# Substitutions in an antibody Fv directed at the toxin RelE

The starting design is an antibody Fv modelled against the addiction module toxin RelE from Sphingomonadaceae. Its heavy chain (HC) and light chain (LC) sit together over a surface formed mostly by loops. All structures and outcomes described here are computed predictions, and none has been tested experimentally.

Target sequence: MENGHTIAETQAYIKQAERIGLTAAERAAIKLYLSQHPDTGDLVQGSGGVRKVRFARRGTGKSGGVRVFTFYWRVDEPLYLLAVISKTKQANLSNEQINMLASITKEIKNG

Starting design: VH: QVQLVQSGAEVKKPGASVKVSCKASGYIFTKYSMNWMRQAPGQGLEWMGWIGRNPILKKYADKFQGRVTFTLDTSISTAYMELSRLRSDDTAVYYCARIDKETNALAYWGQGTLVTVSS VL: DVVMTQSPLSLPVTLGQPASISCRSSQSLEYYDGDILLHWYLQKPGQSPQLLIYKVSNRASGVPDRFSGSGSGTDFTLKISRVEAEDVGVYYCMQTGFAPITFGQGTKLEIK

In silico complex, binder last:
Amino acid sequence: MENGHTIAETQAYIKQAERIGLTAAERAAIKLYLSQHPDTGDLVQGSGGVRKVRFARRGTGKSGGVRVFTFYWRVDEPLYLLAVISKTKQANLSNEQINMLASITKEIKNG
Amino acid sequence: QVQLVQSGAEVKKPGASVKVSCKASGYIFTKYSMNWMRQAPGQGLEWMGWIGRNPILKKYADKFQGRVTFTLDTSISTAYMELSRLRSDDTAVYYCARIDKETNALAYWGQGTLVTVSS
Amino acid sequence: DVVMTQSPLSLPVTLGQPASISCRSSQSLEYYDGDILLHWYLQKPGQSPQLLIYKVSNRASGVPDRFSGSGSGTDFTLKISRVEAEDVGVYYCMQTGFAPITFGQGTKLEIK
């Protein structure tokens, strides 16, 4: 259980989580779940393999929560947490945001 | 072209530690993680874990958690595996191996390092 | 963990005859990009494992065309159309689709 897949949080993810006000408990729960299910979520078309995973926030119901953008492309690499957005502040990813994700995944794949 | 050259065979007593080296050449060392496997005599292959390289992150198989340590020396393109509190059932050939980008398979293997643990 | 099960575990074969090795995974090995990350290795006596077939059916560089791989879902097969003396060793299936990396038990091929 506790020996799940290794997580690497990017600086962008950390700053976004702080801006949203994700608590330490919420961040730990997200990491725990994803470490145990590294390939979960819906593929983001055009992103080079990024997945979107939804997490409810305490007291926000179905319409609240965050979307975490992950990248897991090789079994001997960490699961990358690339970005997180609040559902209440942003309805959809822009094309610019999708292109940024594609650029990040390309850099990770090339090392 | 890609080569992984491991340190020589070791004989250890129970309770001791062993550190196996794996020197890499023929590629940019910091672009790939290193995997470690072992194979007890007459037995199959067993994955022990991996070590990343930028940032340096690690994953140990559950069986080895608490006894194994992976490290890197990027200045000499060398990975290390240290196994502590050795038991007789740790007798095995230990391998380093790297995944190939195109095949997504462990295509490059070291020659193996026999570690014998006996009283 | 994905469990990889090979059969047979011991395979005596007459020179020049075909051989077939089965590998079953405990779950589908389809990866996010549609690849099936099932690979075959040969470990000749006293040597490191060497990659034989990758992604089910692709021969690694230098592998003779008498070796072929097939399969889908959870069932995979390695075939040798005509066994030669140099084919002696232990054959492993292995998957890299899901952490941790897992191997089959091995199939020891011997000339009888």
């Amino acid at each position: 259980m506790e020996n799940g897949h290794t997580i690497a949080e990017t600086q962008a993810y950390i700053k976004q989580a702080e801006r949203i006000g994700l608590t330490a408990a919420e961040r730990a729960a997200i990491k725990l779940y994803l470490s145990q299910h590294p390939d979960t979520g819906d593929l983001v078309q055009g992103s080079g393999g990024v997945r979107k995973v939804r997490f409810a926030r305490r007291g926000t119901g179905k319409s609240g929560g965050v979307r975490v953008f992950t990248f897991y492309w090789r079994v001997d690499e960490p699961l990358y947490l690339l970005a997180v957005i609040s559902k209440t502040k942003q309805a959809n990813l822009s094309n610019e945001q999708i292109n940024m994700l594609a650029s990040i995944t390309k850099e990770i794949k090339n090392g | 072209q890609v080569q992984l050259v491991q340190s020589g065979a070791e004989v250890k007593k129970p309770g001791a530690s062993v550190k196996v080296s794996c020197k890499a050449s023929g590629y940019i060392f910091t672009k790939y993680s290193m995997n470690w496997m072992r194979q007890a005599p007459g037995q199959g292959l067993e994955w022990m874990g991996w070590i990343g390289r930028n940032p340096i992150l690690k994953k140990y198989a559950d069986k080895f958690q608490g006894r194994v340590t992976f490290t890197l020396d990027t200045s000499i393109s060398t990975a290390y595996m240290e196994l502590s509190r050795l038991r007789s059932d740790d007798t095995a050939v230990y391998y380093c191996a790297r995944i190939d980008k195109e095949t997504n398979a462990l295509a490059y293997w070291g020659q193996g390092t026999l570690v014998t643990v006996s009283s | 963990d994905v469990v990889m099960t090979q059969s047979p575990l011991s395979l005596p074969v007459t020179l020049g005859q075909p051989a077939s090795i089965s590998c079953r995974s405990s779950q589908s090995l389809e990866y996010y990009d549609g690849d099936i990350l099932l690979h075959w290795y040969l470990q000749k006596p006293g040597q490191s494992p060497q990659l034989l077939i990758y992604k089910v059916s692709n021969r690694a560089s230098g592998v003779p065309d008498r070796f072929s791989g097939s399969g889908s879902g959870t069932d995979f097969t390695l075939k040798i159309s005509r066994v030669e003396a140099e084919d002696v060793g232990v054959y492993y299936c292995m998957q890299t689709g899901f952490a941790p990396i897992t191997f089959g038990q091995g199939t020891k091929l011997e000339i009888k």

Numbering is sequential along each chain and follows no antibody scheme. Binder residues carry the prefix HC or LC, and unprefixed residues belong to the target.

The site centres on the loop from Y72 to P78. HC S33, HC N35, HC W50 and HC I99 gather around D76, while HC R53 pairs with E77. The stretch from HC L57 to HC D62 meets the target's N-terminal segment. The light chain covers Y72 to V75 and also reaches D39 and G49.

## HC N35→Y

HC N35, in CDR-H1, hydrogen-bonds to D76. With tyrosine in its place, the mutant ranks far lower than the starting design, which remains the current lead. The Fv cannot be placed reliably on the target, so no new contacts can be described. An aromatic ring is probably too bulky for the space beside D76.

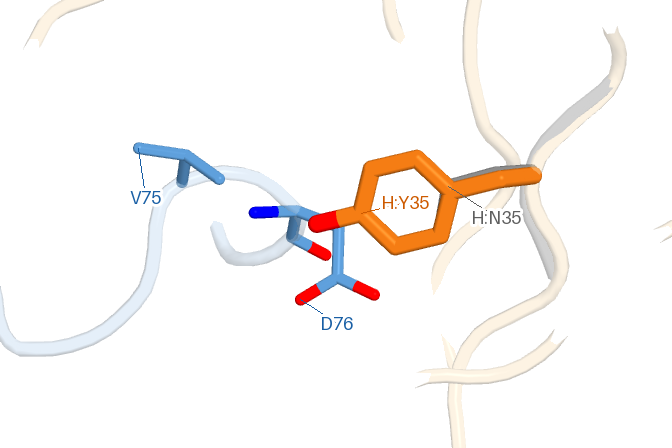
HC N35→Y is overlaid on the starting pose near V75 and D76, with the old side chain gray, the new one orange and target residues blue. The close-ups each come from a single predicted structure, whose polar contacts are dashed; some don't hold up in repeat predictions, and the text doesn't count them.

## LC F98→K

Lysine replaces LC F98, a CDR-L3 residue whose ring rests against D39. Computed binding goes up, and this mutant becomes the current lead. LC K98 forms a salt bridge with D39, and a positive amine is likely a better partner for that carboxylate than a nonpolar ring.

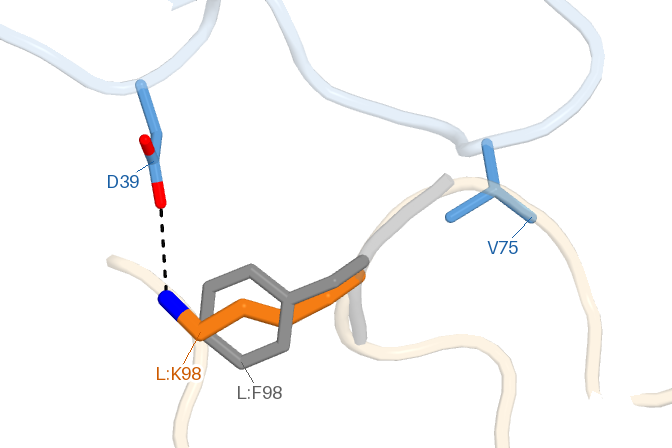
LC F98→K is shown with D39 and V75.

## HC S33→N

HC S33, in CDR-H1, lies against D76 and hydrogen-bonds to its backbone. Changing it to asparagine is predicted to weaken binding, so serine stays. HC N33 keeps the backbone bond but loses the packing. Elsewhere, the current lead's hydrogen bonds from HC R53 to the I108 backbone and from HC K101 to N110 disappear, suggesting that the larger side chain shifts the surrounding fit.

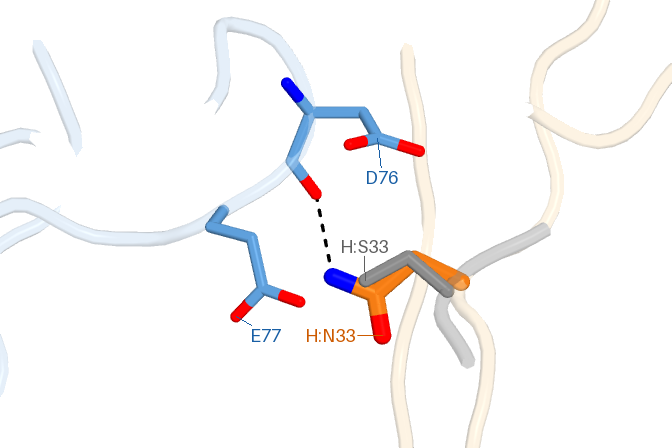
HC S33→N is shown with D76 and E77.

## HC L57→F

HC L57, in CDR-H2, contacts T6, A8 and P78. With phenylalanine here, predicted affinity is higher, and the substitution joins LC K98 in the current lead. HC F57 touches the same residues. Its broad, flat ring may cover this largely nonpolar patch more fully than leucine does.

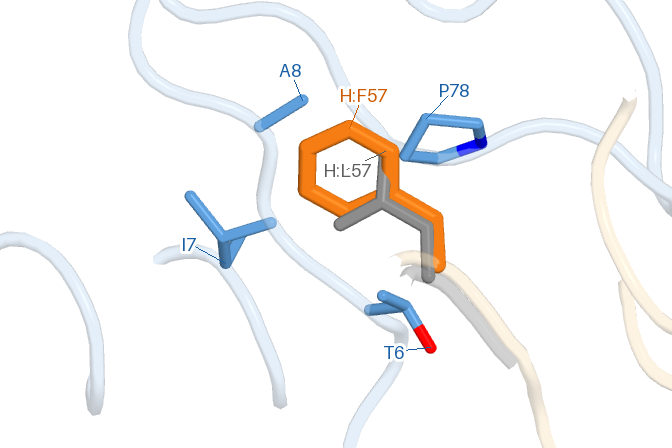
HC L57→F is shown with T6, I7, A8 and P78.

## HC S33→Q

This mutant puts glutamine in place of HC S33, the serine that touches D76 and bonds to its backbone. It ranks lower than the current lead and is set aside. HC Q33 hydrogen-bonds to R74 and E77 and lies against D76 and E77, but the bond to the D76 backbone is gone. The new contacts apparently do not make up for the close fit of a small residue.

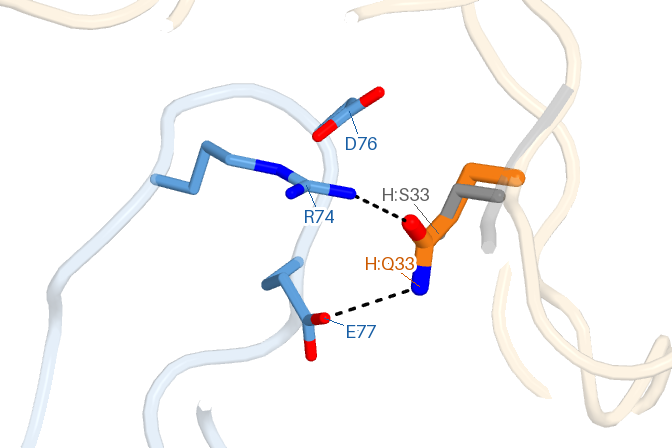
HC S33→Q is shown with R74, D76 and E77.

## HC S33→R

The same serine beside D76 is changed to arginine. Computed binding goes down sharply, and the current lead is unchanged. No dependable model of the complex emerges. Although a positive charge might seem suited to D76 and E77, the asparagine, glutamine and arginine results together suggest that size is the limit here.

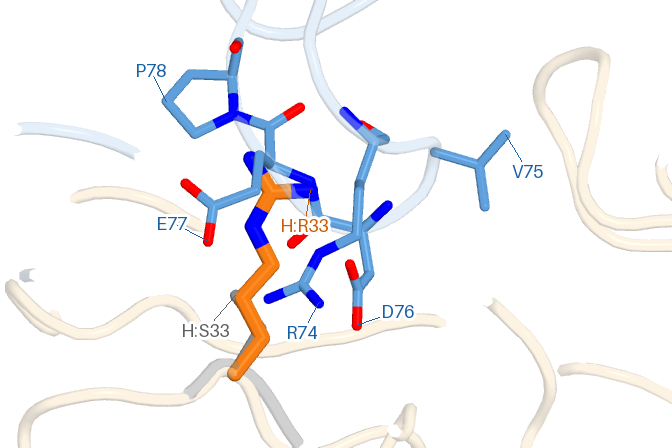
HC S33→R is overlaid on the earlier design's pose, with R74 through P78 drawn.

## HC R53→P

In the current lead, HC R53 of CDR-H2 forms a salt bridge with E77 and a hydrogen bond to the I108 backbone. Predicted affinity is lower with proline, and arginine is retained. HC P53 makes no lasting contact with the target, probably because it lacks the charge and reach that those interactions require.

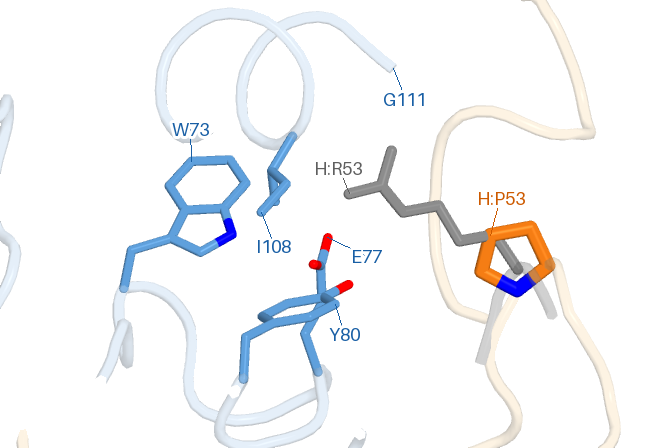
HC R53→P is shown with W73, E77, Y80, I108 and G111.

## LC G97→L

LC G97, in CDR-L3, only grazes V75. Replacing it with leucine is predicted to strengthen binding, and the mutant takes over as the current lead. The backbone of LC L97 now hydrogen-bonds to Y72, a role previously held by LC A99, while LC T96 and LC A99 lose their packing against V75. Because the new contact comes from the backbone, the gain may reflect a change in loop shape or stiffness once the flexible glycine is gone.

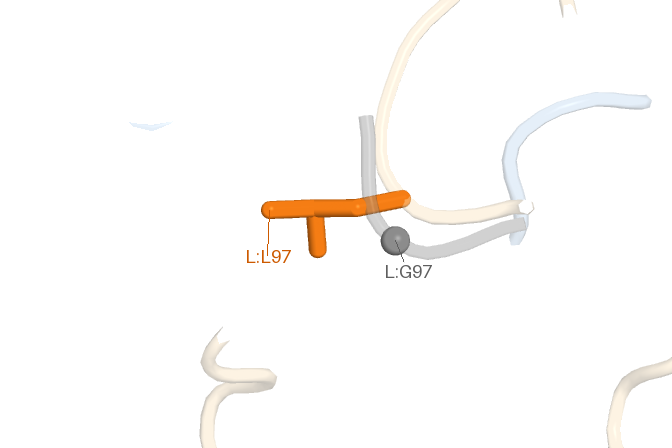
LC G97→L is shown, with no target residue close enough to draw.

## HC R53→L

Leucine replaces HC R53, the partner of E77 and the I108 backbone. The mutant ranks far lower and is not carried forward. Like proline, leucine has no stable contact with the target, which supports the inference that arginine's polar interactions matter. The contacts do not explain why this drop is larger.

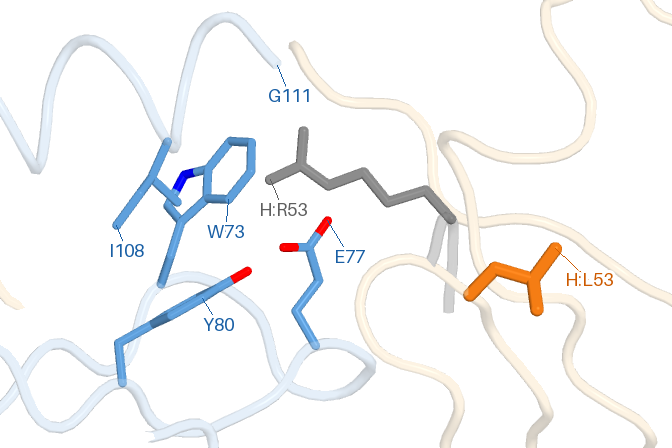
HC R53→L is shown with W73, E77, Y80, I108 and G111.

## LC Y32→G

In the current lead, LC Y32 of CDR-L1 lies against G48, G49, F71 and W73 and hydrogen-bonds to K109. With glycine here, computed binding is about the same, and the lead keeps its tyrosine. LC G32 merely brushes R51. Its neighbour LC Y31 gains a hydrogen bond to the Y72 backbone and loses its packing on W73. The new bond may offset the losses, or the ring may contribute less than its contacts imply.

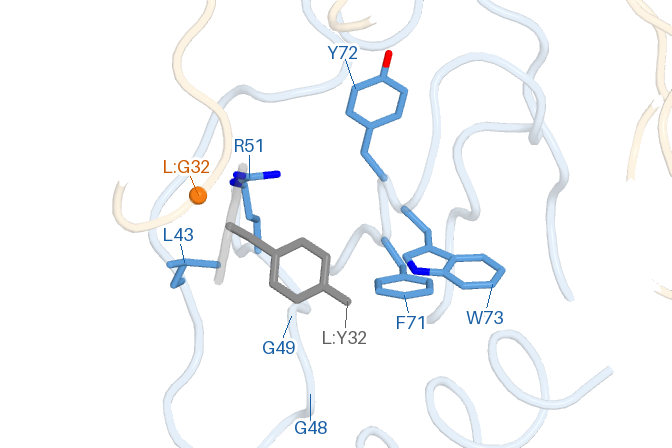
LC Y32→G is shown with nearby residues including G48, G49, R51, F71 and W73.

## LC E30→V

LC E30, also in CDR-L1, has no persistent contact with the target. Valine leaves predicted affinity essentially unchanged and is not adopted. LC V30 does not engage the target either, which probably explains why removing the charge matters so little.

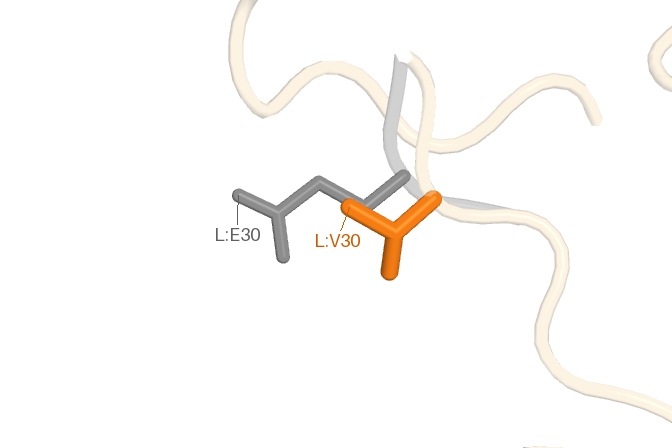
LC E30→V is shown, with no target residue within drawing distance.

## HC W50→V

HC W50, in CDR-H2, touches T6, D76, E77 and P78 and hydrogen-bonds to the V75 backbone. Substituting valine is predicted to weaken binding greatly, so tryptophan stays.

HC V50 makes only glancing contact with D76. HC R53 loses its links to E77 and I108, HC F57 leaves A8 and picks up H5 and D76, and HC P55 meets P78. Valine offers neither the indole's surface nor its hydrogen-bond donor, and the loop appears to resettle around the gap.

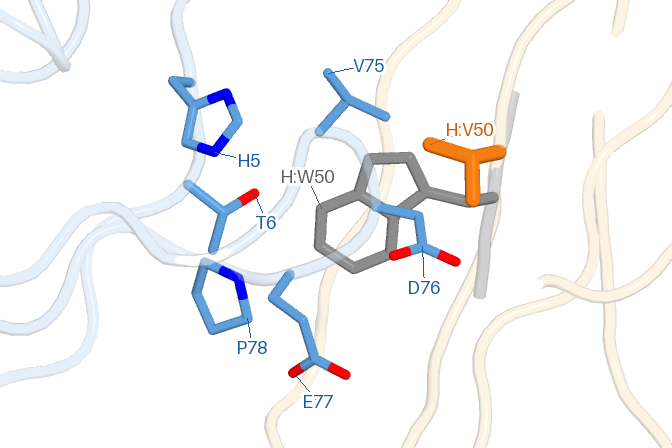
HC W50→V is shown with H5, T6 and V75 through P78.

## HC N35→R

Arginine takes the place of HC N35, which hydrogen-bonds to D76. Predicted affinity is far lower, and asparagine is kept. As with tyrosine, the placement of the Fv is too uncertain to assign contacts. Even with a charge complementary to D76, a long side chain probably cannot fit here.

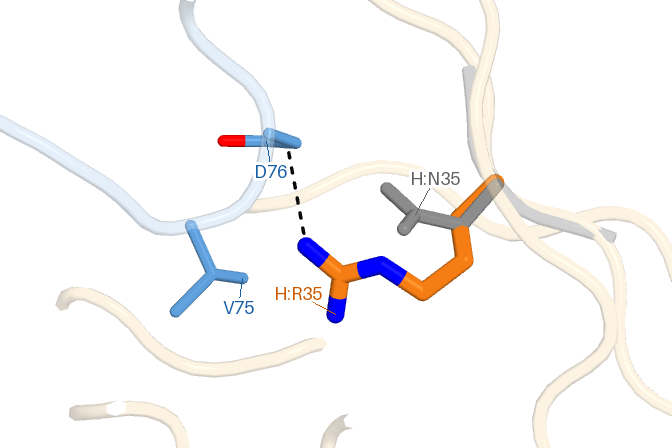
HC N35→R is overlaid on the earlier design's pose, with V75 and D76 drawn.

## LC L97→I

LC L97, whose backbone bonds to Y72, is changed to isoleucine. The mutant ranks about level with the current lead, which retains leucine. LC I97 preserves the bond, and elsewhere the backbone of HC Y60 gains a hydrogen bond to N3. The result fits a position that acts through its backbone, where side-chain branching matters little.

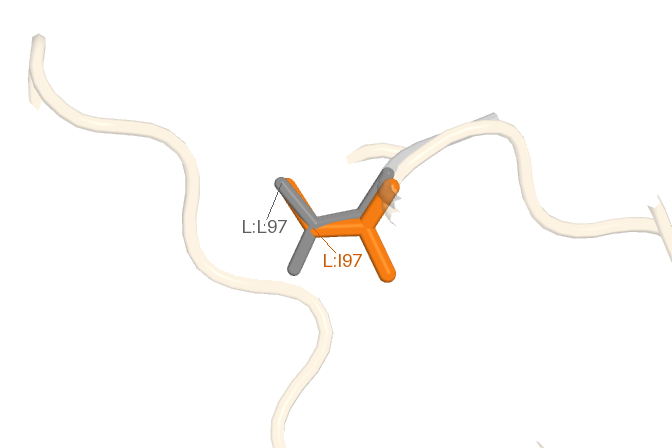
LC L97→I is shown, with no target residue near enough to appear.

## HC F57→R

HC F57 covers T6, A8 and P78. When it becomes arginine, computed binding goes down steeply, and phenylalanine remains in the lead. HC R57 holds on to P78 alone. The bond from HC R53 to I108 and the packing of LC Y32 against W73 are also lost. A flexible, charged side chain seems poorly suited to a patch that accommodates leucine and phenylalanine.

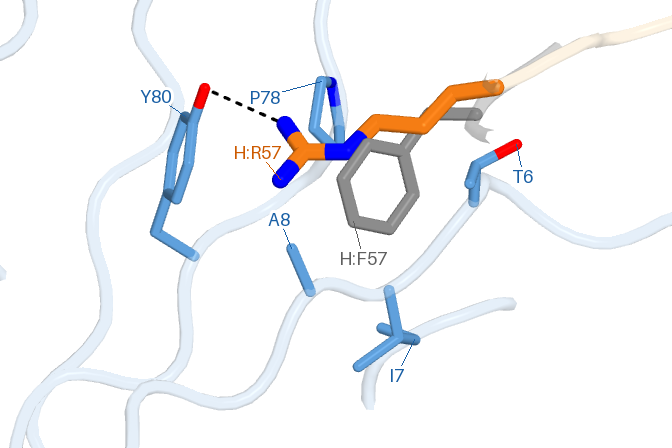
HC F57→R is shown with T6, I7, A8, P78 and Y80.

## HC K58→D

HC K58, in CDR-H2, hydrogen-bonds to T6 through its own backbone. The aspartate mutant ranks far lower, leaving the current lead in place.

HC D58 has no consistent target contact, HC N35 loses its bond to D76, and HC W50 trades packing on T6 for V75. HC S33 bonds to the side chain of D76 in place of its backbone, and LC Y31 gains a bond to the R74 backbone. Since the original contact does not involve the lysine side chain, the effect is probably indirect, through loop conformation or charge reversal near an acidic target surface.

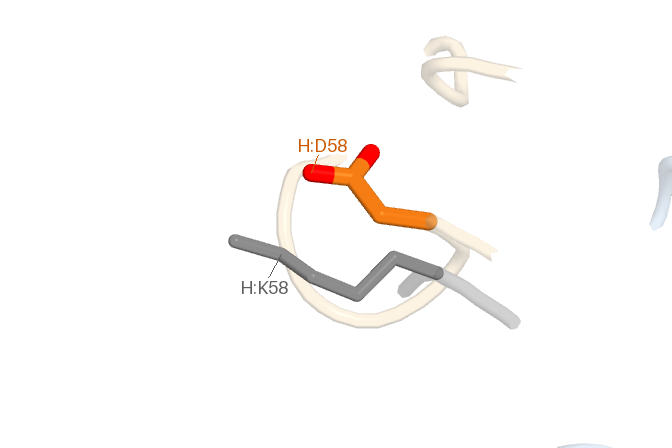
HC K58→D is shown, with no target residue close enough to include.

## The final design and what the predictions favor

The best design overall is the lead established by LC G97→L, which also carries LC F98→K and HC L57→F. It ranks far higher than the starting design, and its interface is predicted with confidence.

Final design: VH: QVQLVQSGAEVKKPGASVKVSCKASGYIFTKYSMNWMRQAPGQGLEWMGWIGRNPIFKKYADKFQGRVTFTLDTSISTAYMELSRLRSDDTAVYYCARIDKETNALAYWGQGTLVTVSS VL: DVVMTQSPLSLPVTLGQPASISCRSSQSLEYYDGDILLHWYLQKPGQSPQLLIYKVSNRASGVPDRFSGSGSGTDFTLKISRVEAEDVGVYYCMQTLKAPITFGQGTKLEIK

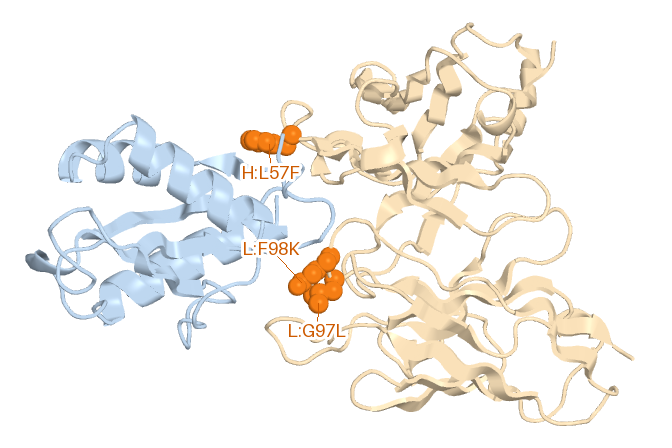
The final complex is shown with the target pale blue, the binder pale orange and the side chains that differ from the start as orange spheres.

The predictions favor a close heavy-chain fit around V75 to P78. This means small hydrogen-bonding residues at HC S33 and HC N35, the large indole of HC W50, and the long cationic side chain of HC R53 opposite E77. Toward the edges, they favor an aromatic ring at HC 57 over T6, A8 and P78, lysine over aspartate at HC 58, and lysine at LC 98 facing D39. Leucine or isoleucine suits LC 97, where the backbone bonds to Y72. LC 30 and LC 32 each tolerate the substitution tested.

The changes to avoid, by these predictions, are added bulk beside D76 even when it brings a complementary charge, loss of HC W50 or HC R53, arginine at HC 57, and aspartate at HC 58.